Biochemist: A methionine in one of the target's loops lies right where the binder docks. The target is PTS sugar transporter subunit IIA, and the binder is a 64-residue minibinder.

Target sequence: MFSFLKKKEKGLELKAYLSGEIIDITEVNDEVFSSKMMGDGVAIIPTTNLVKSPADGEITVVMSESKHAVGIRFENGVEALIHVGIDTVSMNGQGFEVFVKEGDKVKQGDNLIKFDPGLIKEKGFVADTMLVITNHLDYPSMELITGNEVYAGESTVVKF

Starting binder: RAQEVIEYLASLIPSTVERRWFLLRTKRIKRRVTVLNGGVYDDDAEAYLIKVVEIFFRRFFGPP

Here is the predicted structure of the unmutated complex.
């Protein structure tokens, strides 16, 4: 009789990192994100301003000066980027606060980035926040859950 | 050549952690571009890789 050589766990689910309207990455008004060159994923048109970790993981990168993006590796090996807004790197960190650093372990629902949606709008940008699965080619069964309102820390947005 | 562009952009990133992360991401972008080019890495794929890497750099690090 063969035995399993690997322990099987429940499939990973990513929870909403913001509240708002969730759309497919292809609907983002930025060709680099919408063409999936960075990976497949979703975006939230936010009604909240505090980005939460979508699952337990480890912070792989923080944009230390602009503070608009973080990278996370989750337990199943999935790698993601969360990018607040479009062109918001040019704000040079104004209106952004980061709560984590590279190497930090995080739990689902932990605070990652707080942003000022009024300042983003004042600068002429949008706060649409992308979650990109950068190694999505390794996960062909990945399911994106879009088209409705979602609630940070509660709604499931990606299943593996 | 794409490697020369990637090395130049990486040299502009002062943080060692962010630079290593950028370089790892460019390898994944190259894989993606190759898949979209029918699994072939030719001169057309390389030109496209350069464009994507430059835009990726701008989105995360600002203009060079």

Structural biologist: Every structure and outcome here is computed, and none is measured. That methionine is M37, which the binder meets with helices 2 and 3. Each variant is made from, and compared with, the incumbent, the best design so far.

Biochemist: Suppose I claim that V17I/R59S binds better than the start. Do you agree?

Structural biologist: I disagree; it's predicted to be about equal, so the start stays. Isoleucine 17 touches target E102 just as valine does. Serine 59 gives up arginine's salt bridge to target D30 but still hydrogen-bonds to H68 and H83, hinting that the bridge is dispensable.

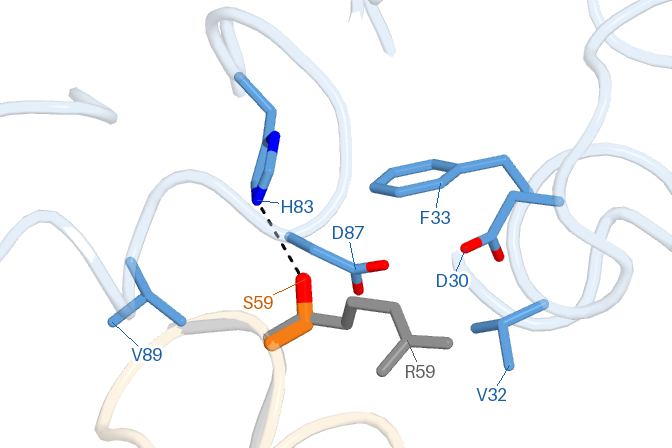
R59S near target D30, F33 and H83, with the old side chain gray, the new one orange and target residues blue. Only one of the repeated predictions is pictured each time, with dashes for its possible hydrogen bonds; the text goes by what most predictions agree on, which may be fewer bonds.

Biochemist: Does F56A leave binding intact?

Structural biologist: Yes, and predicted binding improves, making this the incumbent. On helix 3, phenylalanine presses against target M38, whereas alanine only grazes V32 and M38. Binder R25 and R28 gain contacts with target T134, so removing the ring may let helix 2 settle closer.

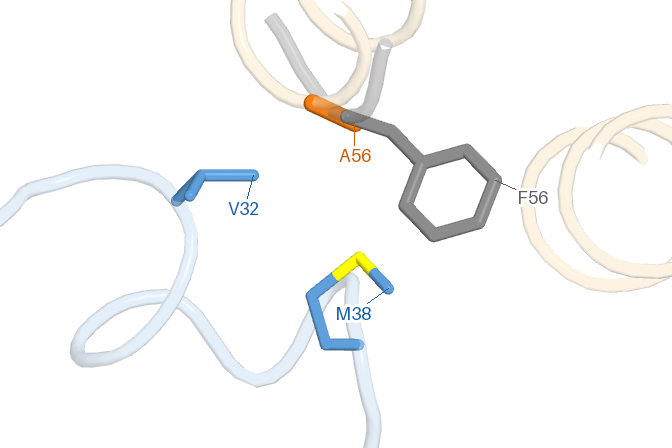
F56A beside target V32 and M38.

Biochemist: I wonder whether L36M makes it a weaker binder.

Structural biologist: Not weaker, just equivalent in the prediction, and it isn't kept. Both hydrophobic side chains reach from helix 2 to target M37. Binder E18 loses its contact with target M63 at no apparent cost.

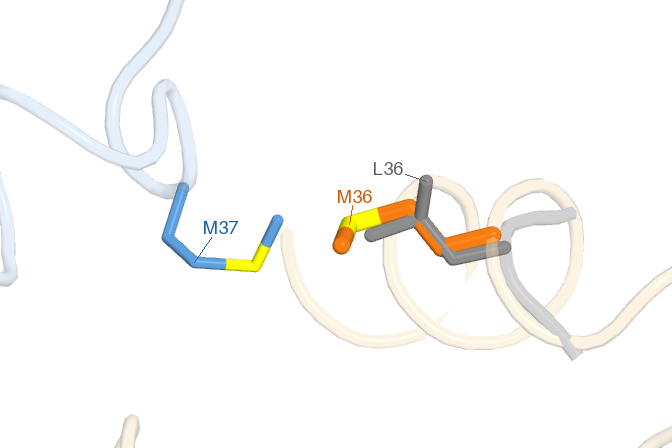
L36M beside target M37.

Biochemist: L36A/R59H would impair recognition of the target. True?

Structural biologist: Not true; modelled recognition improves greatly, and both mutations carry forward. Alanine 36 scarcely reaches target M37. Histidine 59 trades arginine's salt bridges with target D30 and D87 for a hydrogen bond to D30 and contact with F33. A compact polar ring may suit that partly acidic, partly aromatic patch, though this pair can't separate the credit.

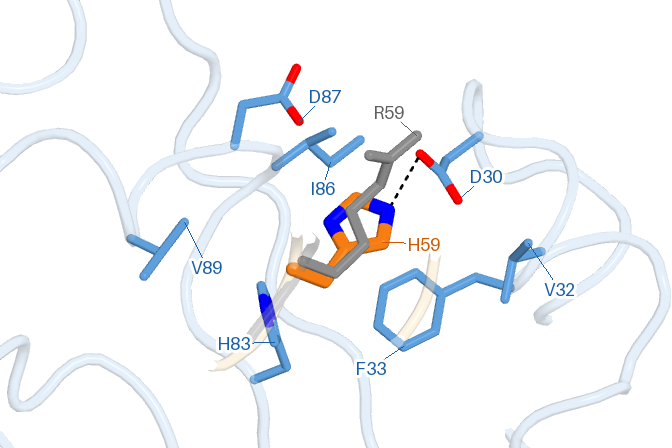
R59H among target D30, F33, H83 and D87.

Biochemist: With R32N, would the binder hold the target more firmly?

Structural biologist: Yes, more firmly, by prediction, and it becomes the incumbent. On helix 2, arginine hydrogen-bonds to target H136 and the K36 backbone. Asparagine bonds to the M37 backbone instead, while still resting against that residue. Its short amide probably fits the loop with less flexibility to lose.

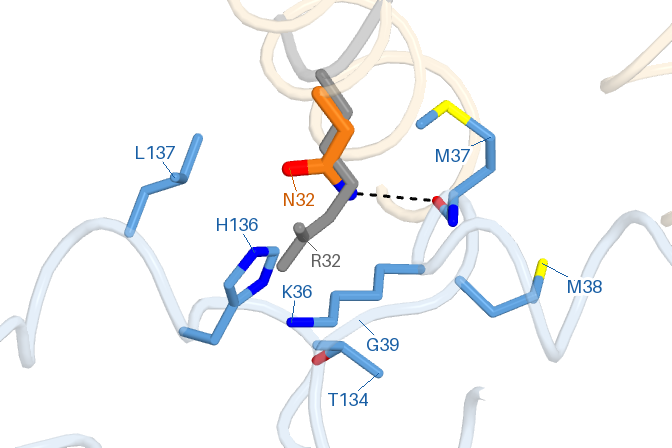
R32N near target K36, M37 and H136.

Biochemist: Does E18V/Y48F render the binder less effective?

Structural biologist: No, it's computed to be equally effective, so the incumbent stands. Valine 18 loses glutamate's hydrogen bonds to target S64 and leans on V61 rather than M63, perhaps an even exchange. On helix 3, either ring at 48 meets target M37.

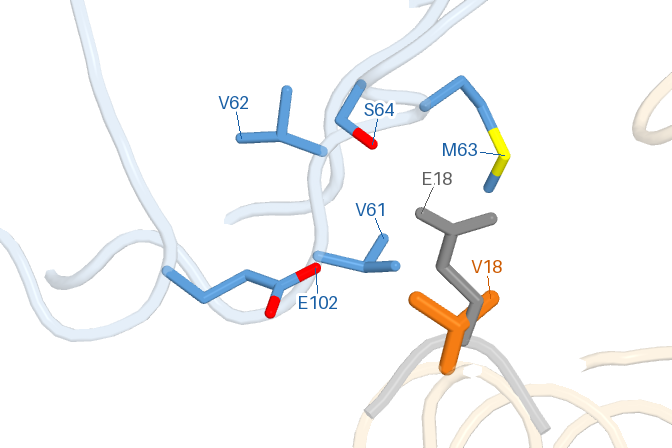
E18V near target V61, M63 and S64.

Biochemist: My claim is that V17A/H59R binds better than the incumbent. Agree or disagree?

Structural biologist: Disagree; it's predicted to bind worse. Alanine 17 almost loses touch with target E102. Arginine 59 restores the salt bridges to target D30 and D87 but gives up F33. Either mutation could be responsible, and the added charge pairing doesn't rescue the variant.

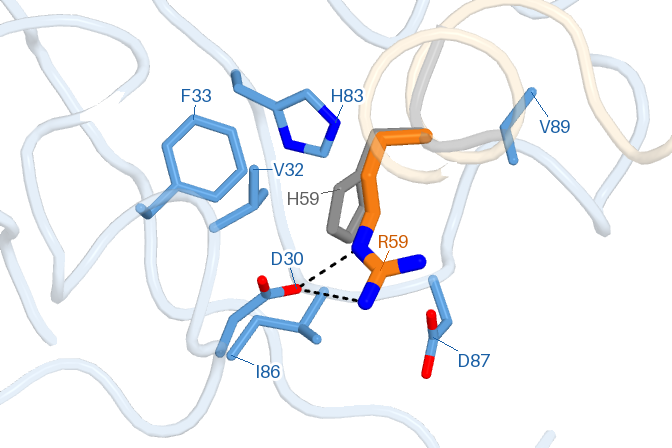
H59R among target D30, F33 and D87.

Biochemist: Is binding left intact by V17R/Y48F?

Structural biologist: No, predicted binding is impaired. Arginine 17 adds a salt bridge to target E102, while phenylalanine 48 now only brushes target M37. Y48F is tolerated alongside E18V, so I suspect the arginine, but neither mutation appears alone.

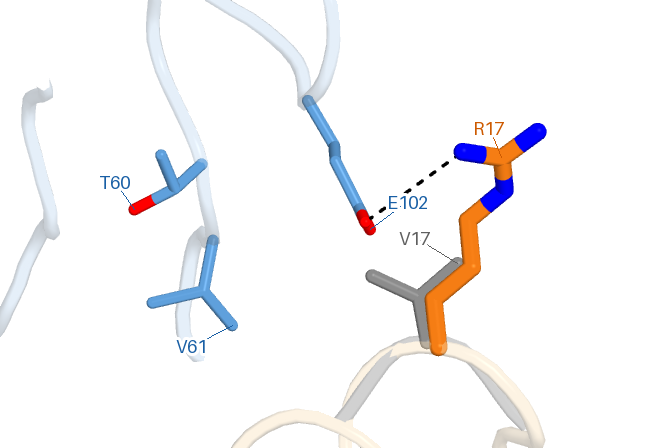
V17R near target T60, V61 and E102.

Biochemist: Can you tell me whether A56V/F60V weakens the binder?

Structural biologist: Yes, it's predicted to be far weaker. Binder F60 spans target M38, M63, L81 and H83, a largely hydrophobic patch, whereas valine reaches only M63. Valine 56 still meets target M38. An underfilled patch is a plausible cause, though β-branched valines may also destabilize helix 3.

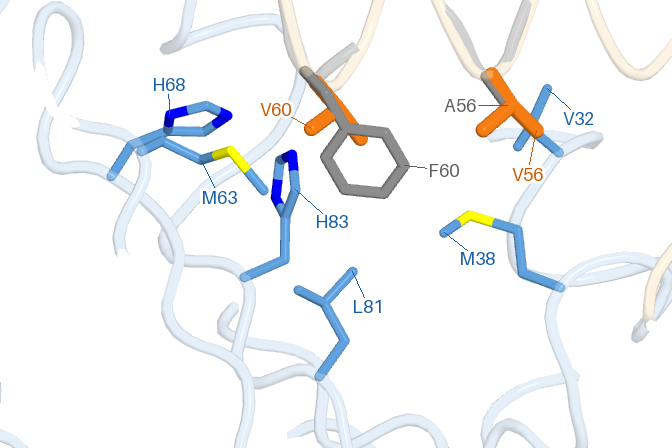
F60V and A56V among target M38, M63, L81 and H83.

Biochemist: V35K would impair recognition. Is that true?

Structural biologist: Not true; computed recognition stays steady, and the incumbent remains. Valine on helix 2 hardly reaches target L137, while lysine's longer chain lies against it. That extra contact brings no evident benefit.

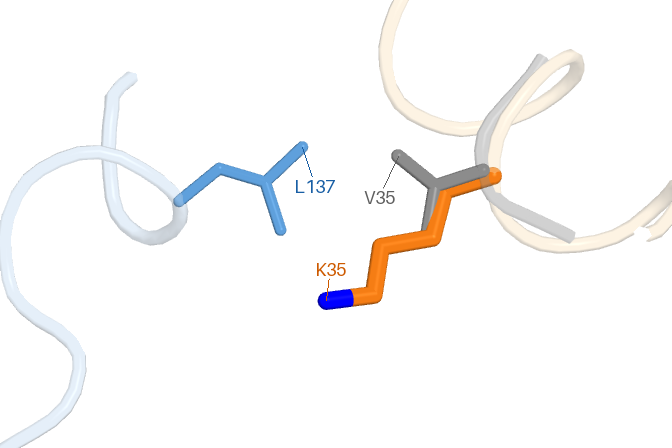
V35K beside target L137.

Biochemist: Would E18Y/F60T give a firmer hold?

Structural biologist: No, the predicted hold is less firm. Tyrosine 18 spreads across target V61, V62 and M63, hydrogen-bonding to V62, S64 and E102. Threonine 60 keeps only target M63, and binder R25 loses its salt bridge to target E79. Tyrosine's new contacts may be unable to offset a small polar residue facing the hydrophobic patch.

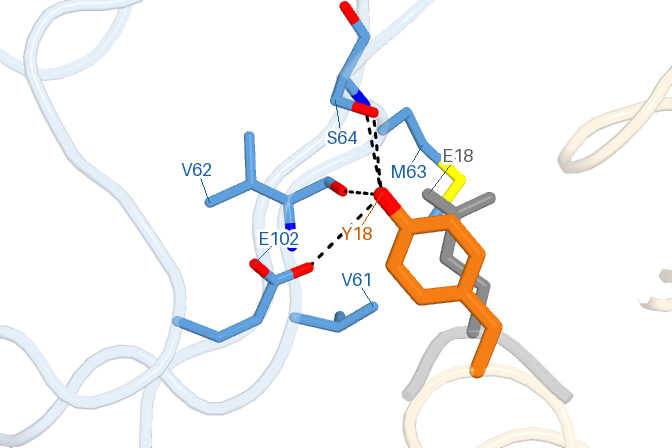
E18Y near target V61, V62, M63, S64 and E102.

Biochemist: Does E18Q/F60M make the binder less effective?

Structural biologist: No, equally effective as modelled, and neither is kept. Glutamine 18 hydrogen-bonds to the target's V62 backbone in place of S64. Methionine 60 leaves target M38 and H83 but covers M63, A69 and L81, suggesting that this position needn't be aromatic.

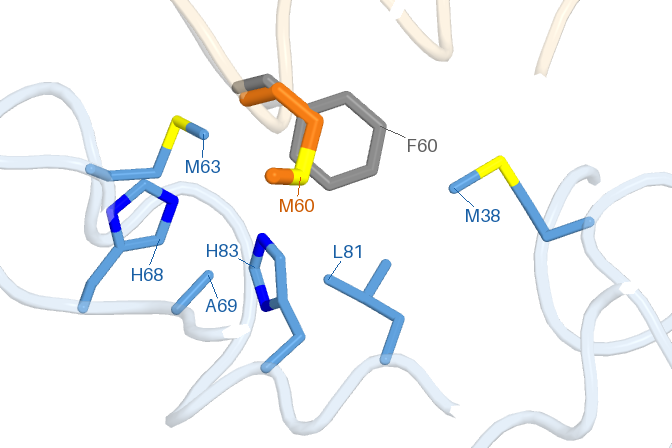
F60M among target M38, M63, A69 and L81.

Biochemist: Say I claim that H59S is a better binder. Do you agree?

Structural biologist: I disagree; its predicted binding is worse. Serine keeps the backbone hydrogen bond to target H68 and adds a bond to H83, but loses D30 and F33. This single mutation supports a contribution from histidine itself, probably through those lost contacts.

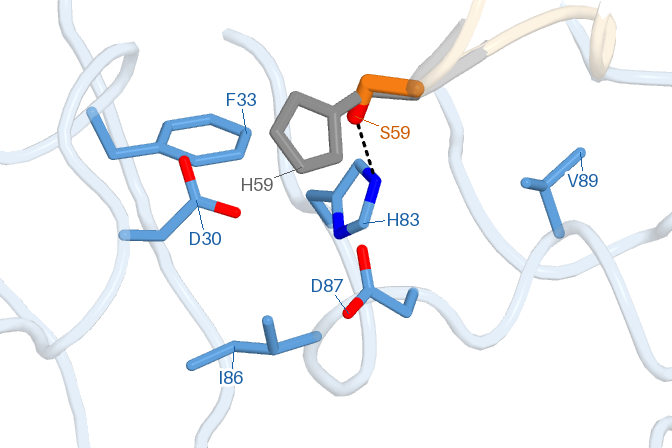
H59S near target D30, F33 and H83.

Biochemist: Does binding survive L24N?

Structural biologist: Yes, it's essentially untouched in the prediction, so the incumbent stays. Leucine and asparagine both just skim target E79, so this helix 2 position seems peripheral.

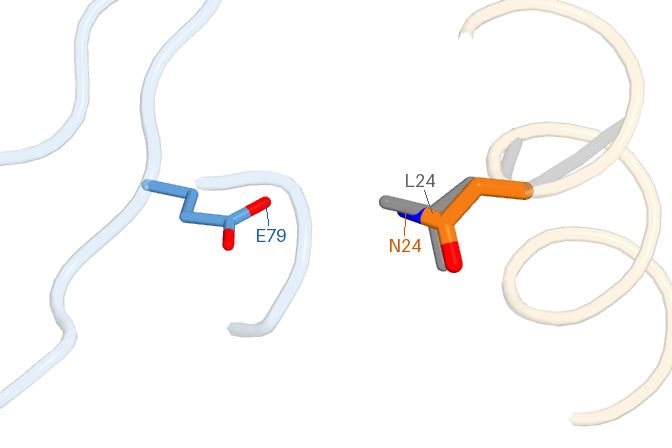
L24N beside target E79.

Biochemist: I'm wondering if N32W makes for a weaker binder.

Structural biologist: Yes, a far weaker one, by prediction. Tryptophan contacts target S35, K36 and M37, swapping the hydrogen bond to the M37 backbone for bonds to the S35 and K36 backbones. Meanwhile binder R25, I29 and Y48 lose their links to target E79, M38 and M37, respectively. The bulky ring may wedge the surrounding interface apart.

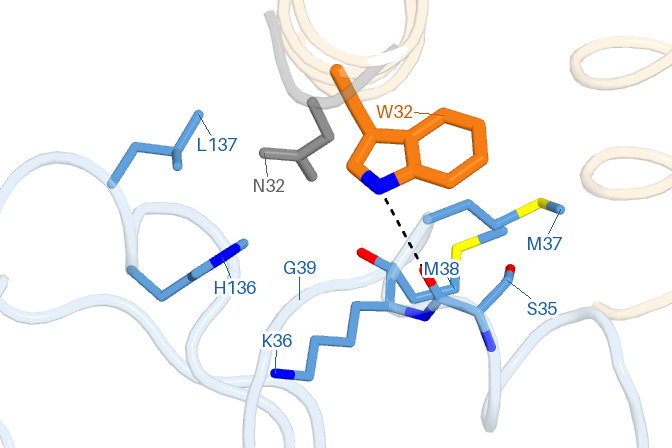
N32W near target S35, K36, M37 and M38.

Biochemist: True or false: F61M would impair recognition?

Structural biologist: True, modelled recognition is impaired. Both side chains reach from helix 3 to target M63, and the neighbouring binder residues even gain contacts, so the contacts don't explain the decline.

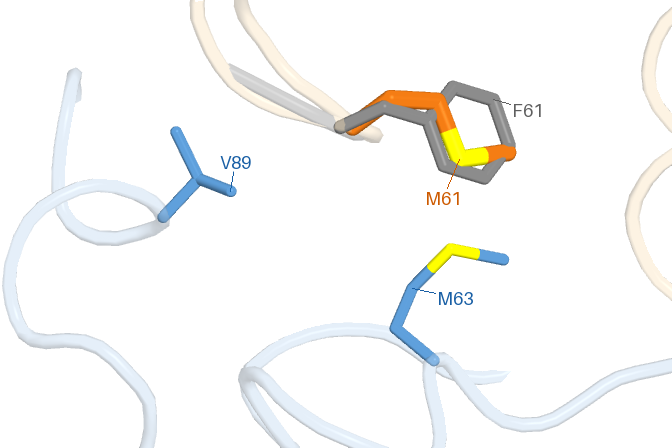
F61M near target M63 and V89.

Biochemist: Would the binder grip more firmly with L24M?

Structural biologist: No, it's expected to grip about as firmly as before, and leucine stays. Methionine makes no lasting target contact, losing even leucine's faint touch on target E79. That again fits a peripheral position.

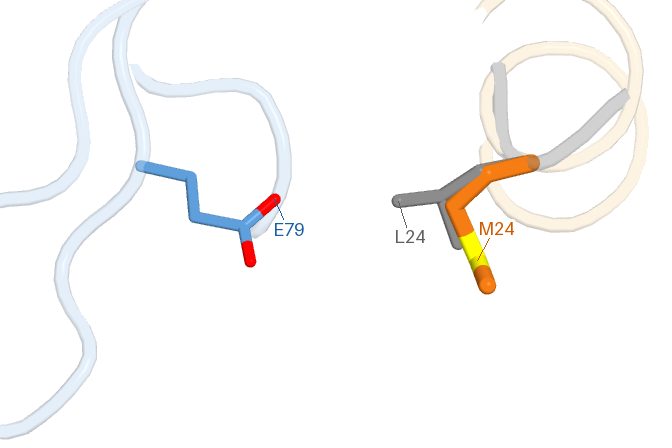
L24M beside target E79.

Biochemist: Is the binder less effective with V52M?

Structural biologist: Yes, less effective in the prediction. Valine on helix 3 nestles against target V32 and M37; methionine keeps both and extends to E31. Binder Y48 gains a hydrogen bond to that glutamate, but binder R28 loses target N135. The longer chain may shift an already snug fit, though the contacts leave this uncertain.

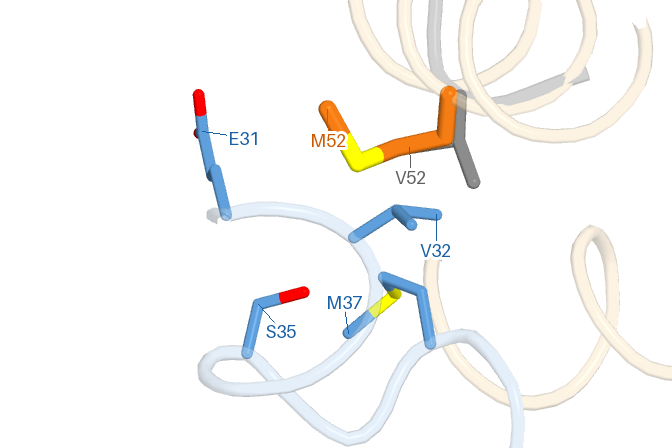
V52M among target E31, V32 and M37.

Biochemist: I claim that R25N/F60L binds better than the incumbent. Agree or disagree?

Structural biologist: Agree; it's predicted to bind better and becomes the incumbent. Asparagine 25 stays against target T134 but lacks arginine's hydrogen bond there and its salt bridge to E79. Leucine 60 releases target M38 and H83 while holding M63 and L81. Binder R28 and A36 gain contacts with target T134 and M37, respectively, so the smaller pair may allow closer seating. Neither mutation can take the credit alone.

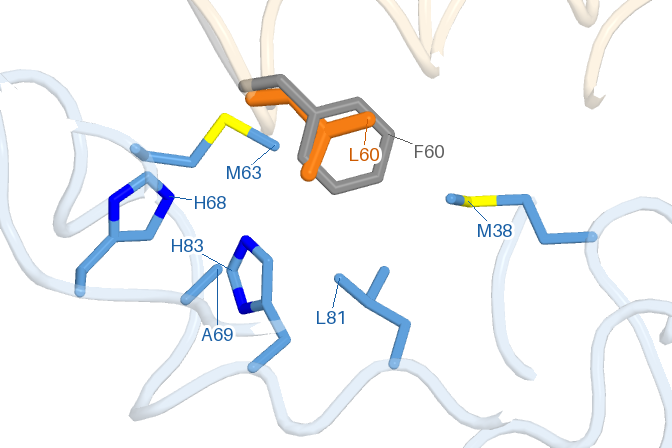
F60L among target M38, M63, L81 and H83.

Biochemist: Which design is best overall?

Structural biologist: That one, carrying R25N/R32N/L36A/F56A/R59H/F60L. It ranks far above the start, and its interface is predicted with confidence.

Final binder: RAQEVIEYLASLIPSTVERRWFLLNTKRIKRNVTVANGGVYDDDAEAYLIKVVEIAFRHLFGPP

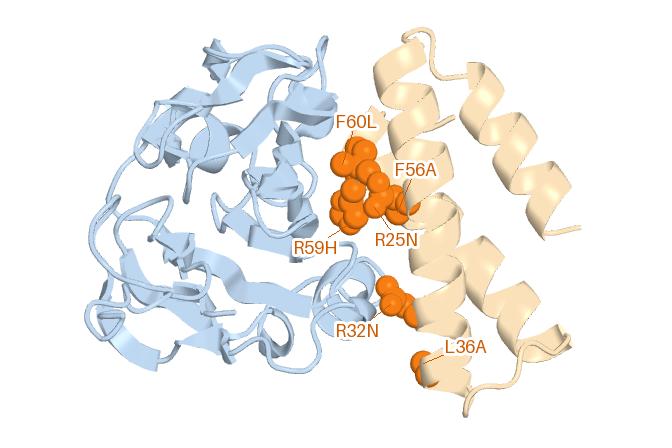
The whole final complex, target pale blue and binder pale orange, with side chains that differ from the start as orange spheres.

Biochemist: So what does this target want from a binder?

Structural biologist: The predictions favor hydrophobic coverage without excess bulk. Binder W21, L60 and F61 cover the target's V61, M63 and L81 surface. Position 60 seems to need enough reach for L81, which leucine, methionine and phenylalanine provide; the variants with valine or threonine fall behind, though each has a second mutation. At 61, phenylalanine is preferred to methionine.

Around target M37 and M38, they favor compact binder residues: asparagine at 32 to bond with the loop backbone, valine at 52 and alanine at 56. Tryptophan, methionine and phenylalanine, respectively, are the ones to avoid there. At binder 59, they favor histidine, which engages both target D30 and F33.

Binder R28 and R31 retain salt bridges to target E79 and D138, though no variant tests them, while binder positions 24 and 35 appear tolerant. Extra salt bridges or contacts are no guarantee of better predicted binding, and a larger side chain deserves suspicion when it costs its neighbours their own contacts.